A nanobody against Psb28 from Prochlorococcus

An arginine stood out on the target, the photosystem II reaction center protein Psb28 from Prochlorococcus. It lay on an exposed strand beside a helix, where it offered a binder both backbone hydrogen bonds and a positive charge. The structures and outcomes described here all came from computer prediction, and none was checked by experiment.

Target sequence: MTKINENVAIQFVKGENEKDQPEIRLFRNLDGKKGKAVYKFYKPKTITLTNYKSVQRMFLIDSEGVLSTKKIDLSISEDHVKEVKSTYNWNSEEEFERFMRFASRYANSLSQN

Starting nanobody sequence: QVQLQESGGGLVQAGGSLRLSCAASGRISGVKLIAWFRQTPGKEREFVAAIHRKVSLTLYADSVKGRLTISRGNAKNTVSLQMNVLKPDDTAVYYCAAIDGLDVDKPAYWGQGTQVTVSS

Predicted starting complex, target first:
């Protein structure tokens, strides 16, 4: 009855999991060895007007460990963080496969009925 | 056990647009991604785009970024490929494919394909 895969998460703020599903767009070259994943979070709940300047990385966390990127673009309105766009790059087939294992685990954690 | 049916192929002038559709049926509960591949004579099938069945995740070949858009279709279990600003190099047979594992380049099921021809 208790969920046991709570360690599959995306964080911008240490210890605070993003609750809402991002839009994820991946782009890869023809042989699949290089590419990027662009994550877009609309109105993220963990990033506020009081903490957004301290947000430096997006962390992708699963049972194998942590992947991260510092390529983050924030869109701020007067009263909230409107959007966060972050870009994770891979430069080898092995890095792509590692990323895809995270992405699959994350997608499964969101498919709860 | 998964059936895939492509539609929407045809002849179009360079610079034009075309919308492909793929309908999936059968035992699709294990399918994670629906993808489009394309093939020109004498070459291997080339990955074009994929979309996850449940979450907002899309994957594109870098060569088609910005011109081709994969999305869920209007009907249940359908996927669309919107193709804009078509070039003669886009001429190919386009295949719908179903992926049930982690290897995006090795789909488990294939459709029969639909021809797209872009005239100059």
């Amino acid at each position: 009855m208790t969920k046991i895969n709570e360690n599959v998460a995306i964080q911008f703020v240490k210890g605070e999991n993003e609750k809402d599903q991002p839009e994820i767009r991946l782009f890869r070259n023809l042989d699949g060895k290089k590419g990027k994943a662009v994550y877009k979070f609309y109105k993220p709940k963990t990033i506020t007007l009081t903490n957004y300047k301290s947000v430096q990385r997006m962390f992708l966390i699963d049972s194998e460990g942590v992947l991260s990127t510092k390529k983050i673009d924030l869109s701020i309105s007067e009263d909230h963080v409107k959007e966060v766009k972050s870009t994770y790059n891979w430069n080898s087939e092995e890095e792509f496969e590692r990323f895809m294992r995270f992405a699959s685990r994350y997608a499964n954690s969101l498919s709860q009925n | 056990q998964v059936q895939l049916q492509e539609s929407g192929g045809g002849l179009v002038q360079a610079g034009g647009s075309l919308r492909l559709s793929c309908a999936a049926s059968g035992r699709i509960s294990g399918v994670k991604l629906i993808a489009w591949f394309r093939q020109t004579p004498g070459k291997e099938r080339e990955f074009v785009a994929a979309i996850h069945r449940k979450v907002s995740l899309t994957l594109y070949a870098d060569s088609v970024k910005g011109r081709l858009t994969i999305s869920r279709g209007n009907a249940k279990n359908t996927v669309s490929l919107q193709m804009n600003v078509l070039k003669p190099d886009d001429t190919a047979v386009y295949y719908c494919a179903a992926i049930d594992g982690l290897d995006v380049d090795k789909p488990a099921y294939w459709g029969q394909g639909t021809q797209v021809t872009v005239s100059s």

Residues were numbered sequentially along each chain, without an antibody numbering scheme. The arginine was R28, on the target strand running from E23 to R28. In the starting complex, nanobody residues S56, T58, Y60 and D62, in CDR2 and the adjoining framework, formed backbone hydrogen bonds with this strand, much as neighboring strands do in a β-sheet. The nanobody's H52 and V55 rested against the target helix at A107, and D105 in CDR3 formed a salt bridge with R28. Each variant carried mutations in the nanobody and was compared with the template, the best design up to that point.

1. K54R exchanged one positive side chain for another in CDR2, where the lysine only grazed the target's Q21 and S111. Predicted affinity was essentially unchanged, and the starting design remained the template. The arginine formed a hydrogen bond with the target's N108. Such a bond at the rim of an interface competes with water, which may be why it brought no net gain.

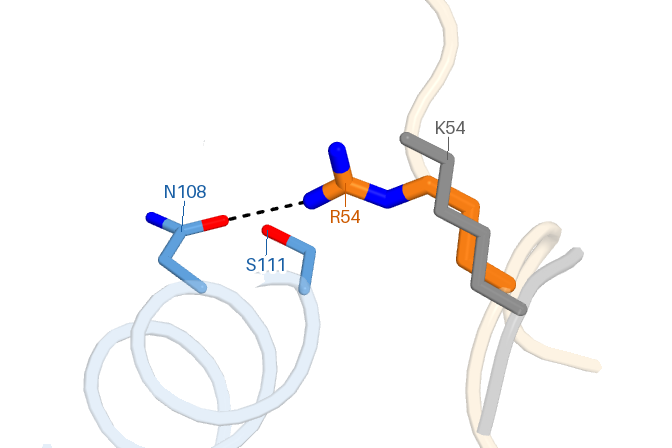
K54R is shown near target residues N108 and S111, with the old side chain in gray, the new one in orange and the target's residues in blue. These views use one predicted model apiece and draw its polar contacts as dashes; some don't hold up in repeat predictions, and the text doesn't count them.

2. V55L lengthened a hydrophobic CDR2 side chain that lay against the target's A107 and L110. Computed binding went up, and this variant became the template. The leucine touched A103, Y106 and A107 on the target helix, while the nanobody's H52 lost its contact with A107. The longer side chain probably covered this largely nonpolar face more effectively than valine had.

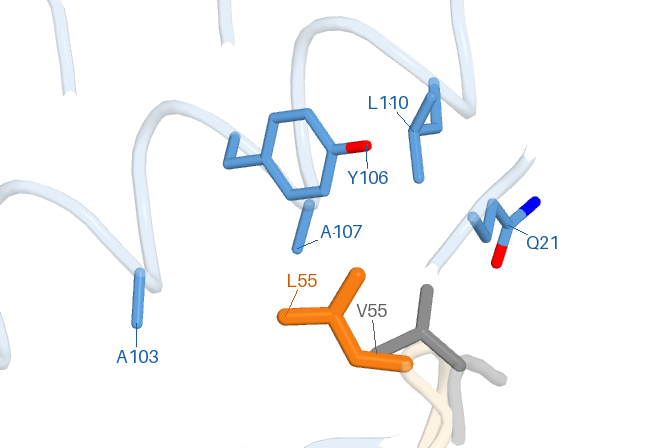
V55L is shown with target residues A103, Y106, A107 and L110.

3. S56A and D105I were introduced together. S56 in CDR2 had a backbone hydrogen bond with the target's I24, and D105 in CDR3 made the salt bridge with R28. The variant was far less likely to bind, by the model, and was discarded. No reliable binding pose emerged. Alanine retains the backbone groups of serine, whereas isoleucine cannot pair with a positive charge, so the lost salt bridge was the likelier cause, although this variant did not separate the mutations.

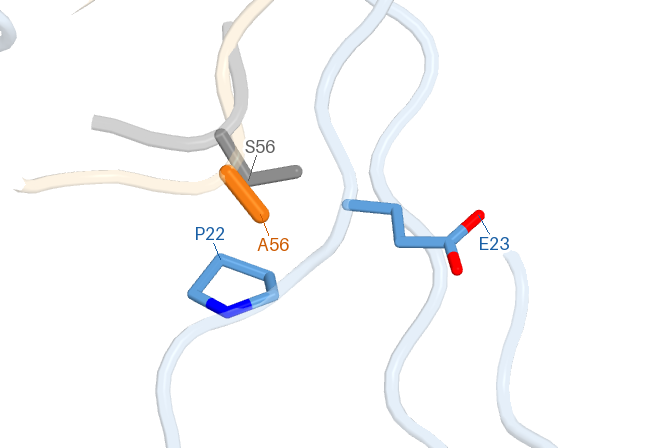
S56A is shown beside target residues P22 and E23.

4. L59F placed an aromatic ring at a CDR2 position where leucine touched the target's L26 and R28. Predicted affinity fell sharply, leaving the template as it was. The phenylalanine kept the contact with L26 but not with R28. Nearby, the nanobody's L55 lost the target's Y106, and L57 lost L26. The broad, rigid ring may have fitted poorly enough to disturb its neighbors.

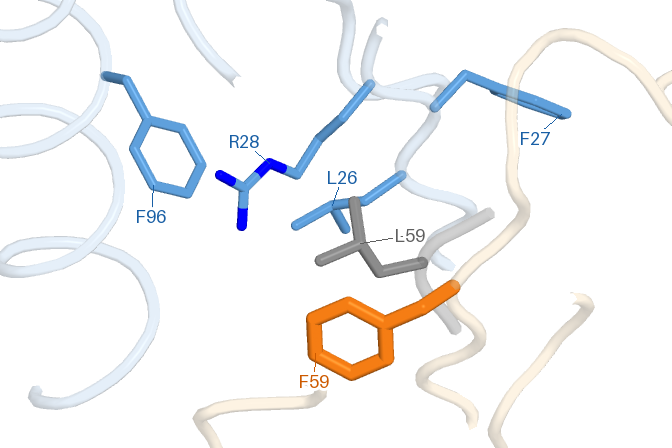
L59F is shown with target residues L26, F27, R28 and F96.

5. T58W put the largest side chain at a CDR2 position where threonine engaged the target through backbone hydrogen bonds with I24 and L26. This variant outperformed the template in silico and replaced it, carrying V55L along. The tryptophan preserved those bonds and also lay against the target's E23 and R25. An indole ring can cover the aliphatic stems of such long, charged side chains, which plausibly explained the gain. Contacts shifted elsewhere too: the nanobody's E46, L55 and S56 picked up the target's L30, L110 and E23, respectively, while L55 lost Y106, L57 lost L26, and L59 lost R28.

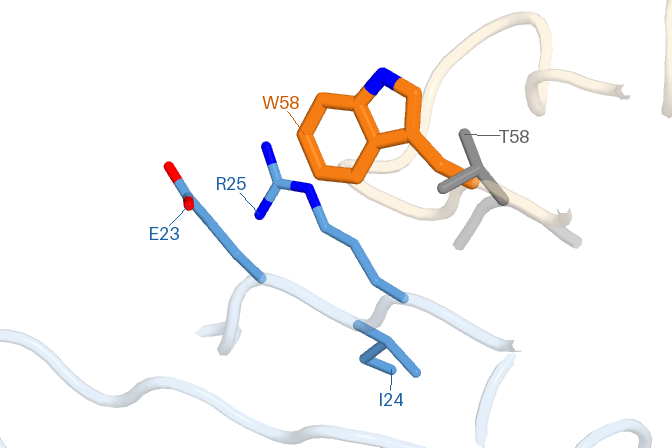
T58W is shown against target residues E23, I24 and R25.

6. K54Y and L55R altered adjacent CDR2 positions. K54 had only brushed the target's N113, while L55 sat on A107 and L110. The variant was greatly inferior by the score and was set aside. The tyrosine found no lasting contact. The arginine formed a hydrogen bond with the backbone of the target's A107 and touched L110 and S111, and the nanobody's V104 lost its contact with R28. A charge on the nonpolar helix face may have cost more than the new bond returned, though the tyrosine could also have contributed.

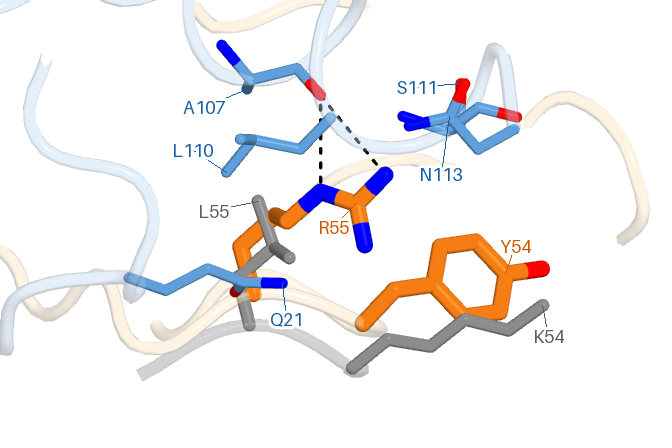
L55R and K54Y are shown with target residues Q21, A107, L110, S111 and N113.

7. W58L and L102V reduced side chains in CDR2 and CDR3. W58 covered the target's E23 and R25, and L102 touched S104 on the target helix. Computed binding went down steeply, so neither mutation was kept. L58 retained the backbone bonds but no longer covered E23 and R25, and V102 touched the target's M100 and R101 instead of S104. The nanobody's L57 and L59 regained L26 and R28, but L55 lost L110, and its D103 came near the like charge of the target's E97. Loss of the indole packing, a displaced CDR3 or both could have been responsible.

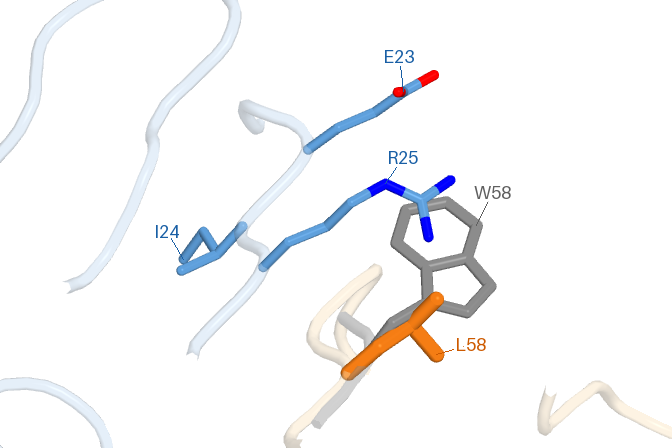
W58L is shown with target residues E23, I24 and R25.

8. L102F and D105T both lay in CDR3, where the leucine touched the target's S104 and the aspartate paired with R28. Predicted affinity dropped a long way, and the template stood. The phenylalanine spread over M100, S104 and A107 of the target helix, but the threonine had no stable contact, and the nanobody's V104 also lost R28. Wider contact with the helix thus did not rescue a variant lacking the salt bridge, and the ring itself may have been part of the problem.

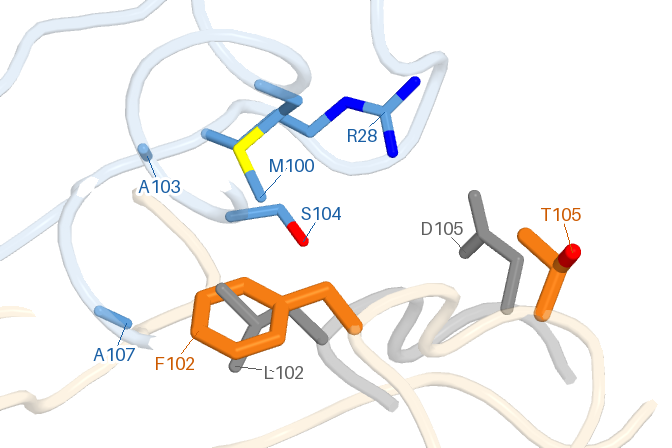
L102F and D105T are shown with target residues R28, M100, A103, S104 and A107.

9. G101D added a charged side chain to a CDR3 position that had no persistent contact with the target. The variant underperformed in silico and was not retained. The aspartate made no persistent contact either, so the contacts did not explain the result. Glycine permits backbone angles that other residues disfavor, and the loop may have relied on that freedom.

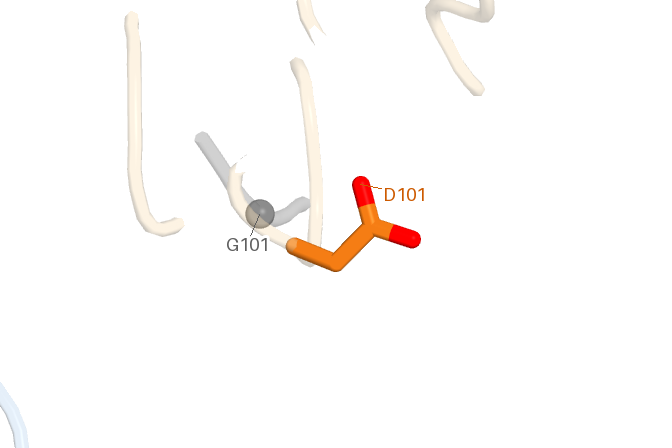
G101D is shown with no target residue close enough to be drawn.

10. L57R replaced the CDR2 leucine that rested on the target's I24 with a long, positive side chain. By the model, binding became much less likely, and the leucine was kept. The complex could not be predicted with confidence. Position 57 faced a hydrophobic patch of the target, where an arginine would probably have had to shed water without finding a compensating charge.

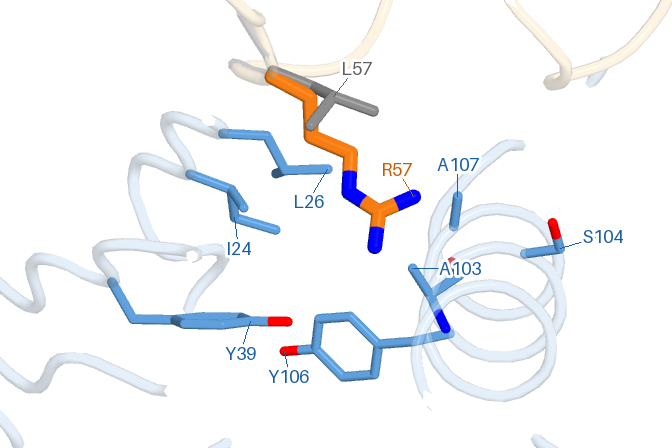
L57R is shown with the variant laid onto the earlier design's pose, among target residues including I24, L26, A103, Y106 and A107.

11. L57E put a negative charge in place of the same leucine, against the target's I24. Computed binding went down heavily, and the template was unchanged. Again there was no dependable pose. Since both signs of charge fared badly, the difficulty was probably the burial of a charged group on a nonpolar surface.

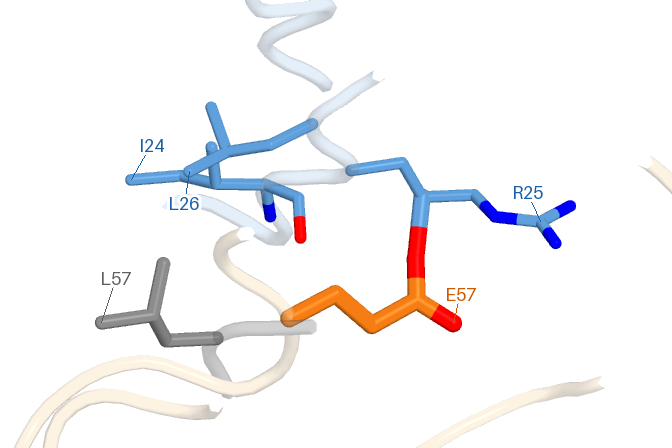
L57E is shown with target residues I24, R25 and L26.

12. L59A and L102F shortened the CDR2 leucine on the target's L26 and enlarged the CDR3 leucine on the target's S104. The combination proved far inferior by the score and was dropped. The alanine still touched L26, and the phenylalanine touched S104 and A107. A methyl group buries much less surface than leucine, which could account for the loss. However, L102F had now appeared in two poor variants without being tested alone, so it remained a suspect as well.

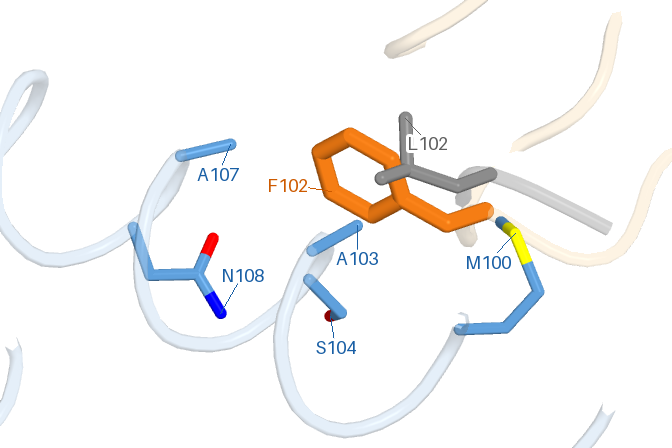
L102F is shown with target residues M100, A103, S104, A107 and N108.

13. K54L and V104D changed the CDR2 lysine that skimmed the target's N113 and the CDR3 valine that lay against R28. Predicted affinity fell, and neither mutation was carried forward. Neither new side chain held a contact with the target. The nanobody's D62 gained a contact with N29, but D105 lost its salt bridge with R28. An extra acid near the arginine might have seemed complementary, yet it may instead have removed useful packing and unsettled the neighboring aspartate. The share due to K54L was unknown.

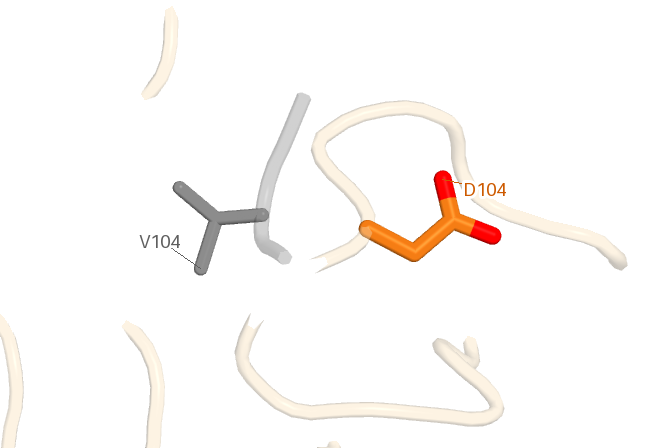
V104D is shown with the old binder laid onto the new pose and no target residue close enough to be drawn.

14. L57P introduced proline at the CDR2 position where leucine contacted the target's I24. The variant underperformed badly in silico and was rejected. The prediction gave no trustworthy pose. Proline is nonpolar, but it is short, lacks an amide hydrogen and restricts the backbone. It probably filled the patch poorly and distorted the segment whose residues 56 and 58 bonded to the target strand.

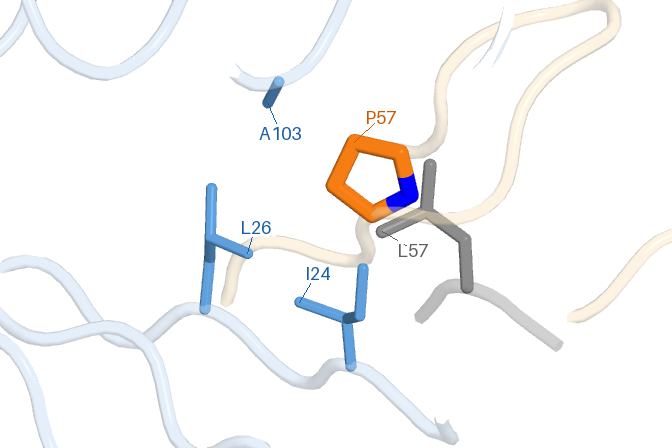
L57P is shown with target residues I24, L26 and A103.

15. W58V substituted a small, branched residue for the CDR2 tryptophan, which covered the target's E23 and R25 and bonded through its backbone to I24 and L26. Predicted affinity plunged, so the tryptophan stayed. No convincing complex was obtained. Valine suits strands but was presumably too short to cover those side chains. Size could not be the whole explanation, because the similarly sized threonine had supported a pose in the starting design.

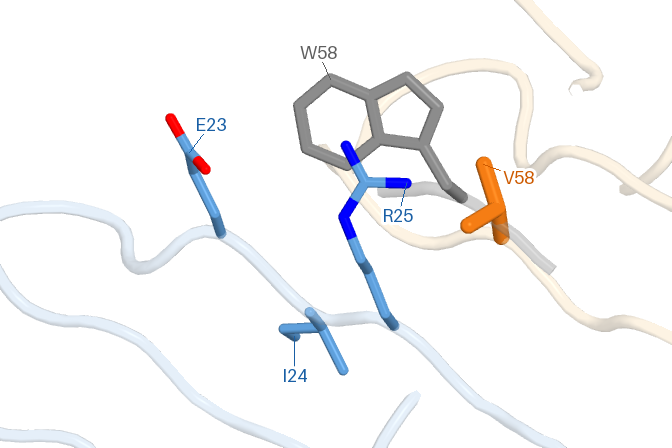
W58V is shown with target residues E23, I24 and R25.

16. L57I and W58T changed the leucine on the target's I24 to its isomer and restored the original threonine in place of the ring over E23 and R25. This variant was much less likely to bind, by the model, and the template was retained. Its pose was too uncertain to interpret. Removing the tryptophan gave up an earlier gain, but threonine had been workable beside L57, so the combination with isoleucine may also have mattered.

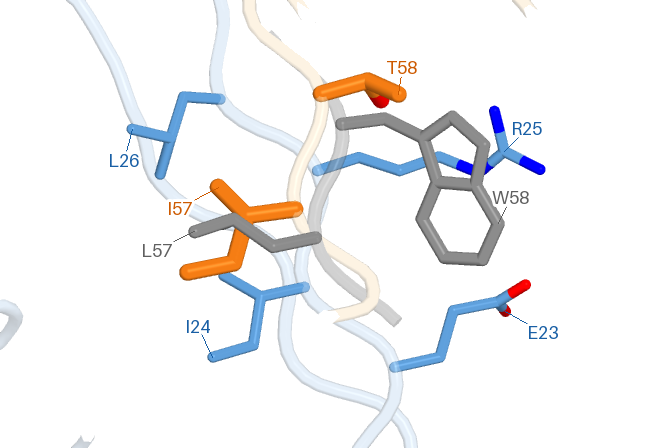
W58T and L57I are shown with target residues E23, I24, R25 and L26.

17. D105W replaced the CDR3 aspartate that paired with the target's R28 by a large aromatic residue. Computed binding went down drastically, and the aspartate was kept. The nanobody had no well-defined placement on the target. Tryptophan can stack against arginine, but it evidently did not substitute for the charge here. Together with the isoleucine and threonine variants, this single mutation suggested that the salt bridge helped anchor the complex.

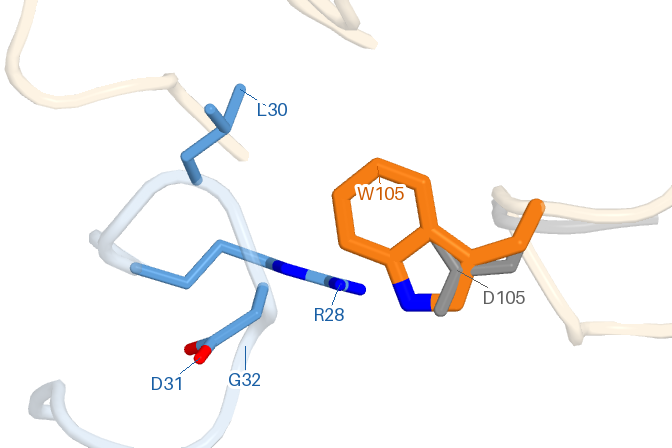
D105W is shown with the variant laid onto the earlier design's pose, near target residues R28, L30, D31 and G32.

18. S56A and L57I were combined in CDR2. The serine touched the target's E23 and bonded through its backbone to I24, while the leucine lay on I24. Predicted affinity rose, and the variant became the template. The new residues had the same partners as the old, so the contacts offered no explanation. Isoleucine favors strand conformations and may have steadied the segment, and alanine spared a hydroxyl from partial burial, but neither could be credited alone. Both mutations had appeared in poor variants, which now pointed toward their partners there, D105I and W58T.

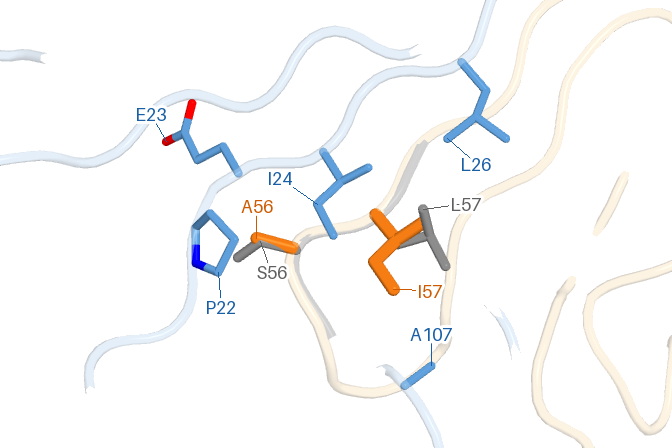
S56A and L57I are shown with target residues P22, E23, I24, L26 and A107.

19. L59E put an acid at the CDR2 position where leucine touched the target's L26. The variant was inferior by the score, and the leucine stayed. The glutamate still touched L26 but formed no salt bridge with the nearby R28. It probably brought an unpaired charge to a place better suited to a medium-sized hydrophobic side chain.

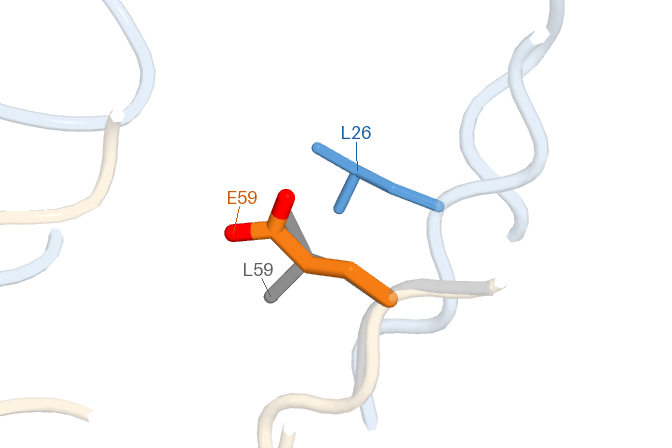
L59E is shown beside target residue L26.

The best design was variant 18, which carried V55L, S56A, L57I and T58W, all in CDR2. Its interface was predicted with confidence, and its computed binding was far better than that of the starting nanobody.

Final nanobody sequence: QVQLQESGGGLVQAGGSLRLSCAASGRISGVKLIAWFRQTPGKEREFVAAIHRKLAIWLYADSVKGRLTISRGNAKNTVSLQMNVLKPDDTAVYYCAAIDGLDVDKPAYWGQGTQVTVSS

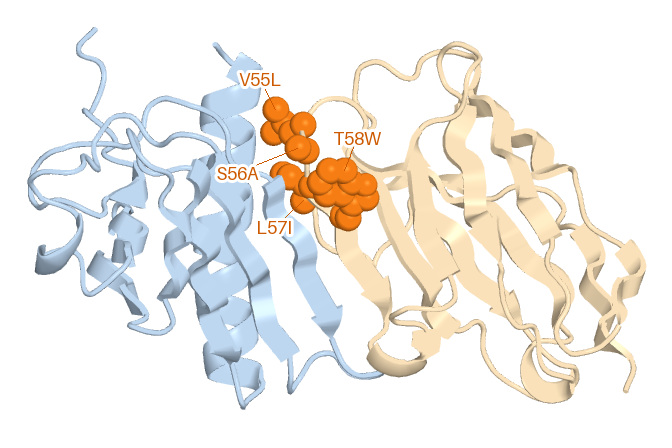
The whole final complex is shown with the target in pale blue, the nanobody in pale orange and the side chains that differ from the start as orange spheres.

Overall, the predictions favored a binder that paired its backbone with the target strand at I24, L26 and R28, through nanobody positions 56, 58, 60 and 62. Along that segment they favored leucine at 55 for the target's A107 and L110, a small residue at 56 with isoleucine at 57 for I24, tryptophan at 58 over E23 and R25, and leucine at 59 on L26. The framework residues Y60 and K65 on the target's F27, and E46 on L30, completed the contact but were never varied.

In CDR3, the predictions favored aspartate at 105 to pair with the target's R28. Glycine at 101, leucine at 102 and valine at 104 were also best left in place, although the last two were changed only alongside other mutations. The predictions disfavored charges at 57 and 59 and probably at 55, proline at 57, an aromatic ring at 59, smaller residues at 58, and loss of the acid at 105. Added contacts did not by themselves raise predicted affinity: the gains came from nonpolar side chains that left the strand pairing and the salt bridge intact.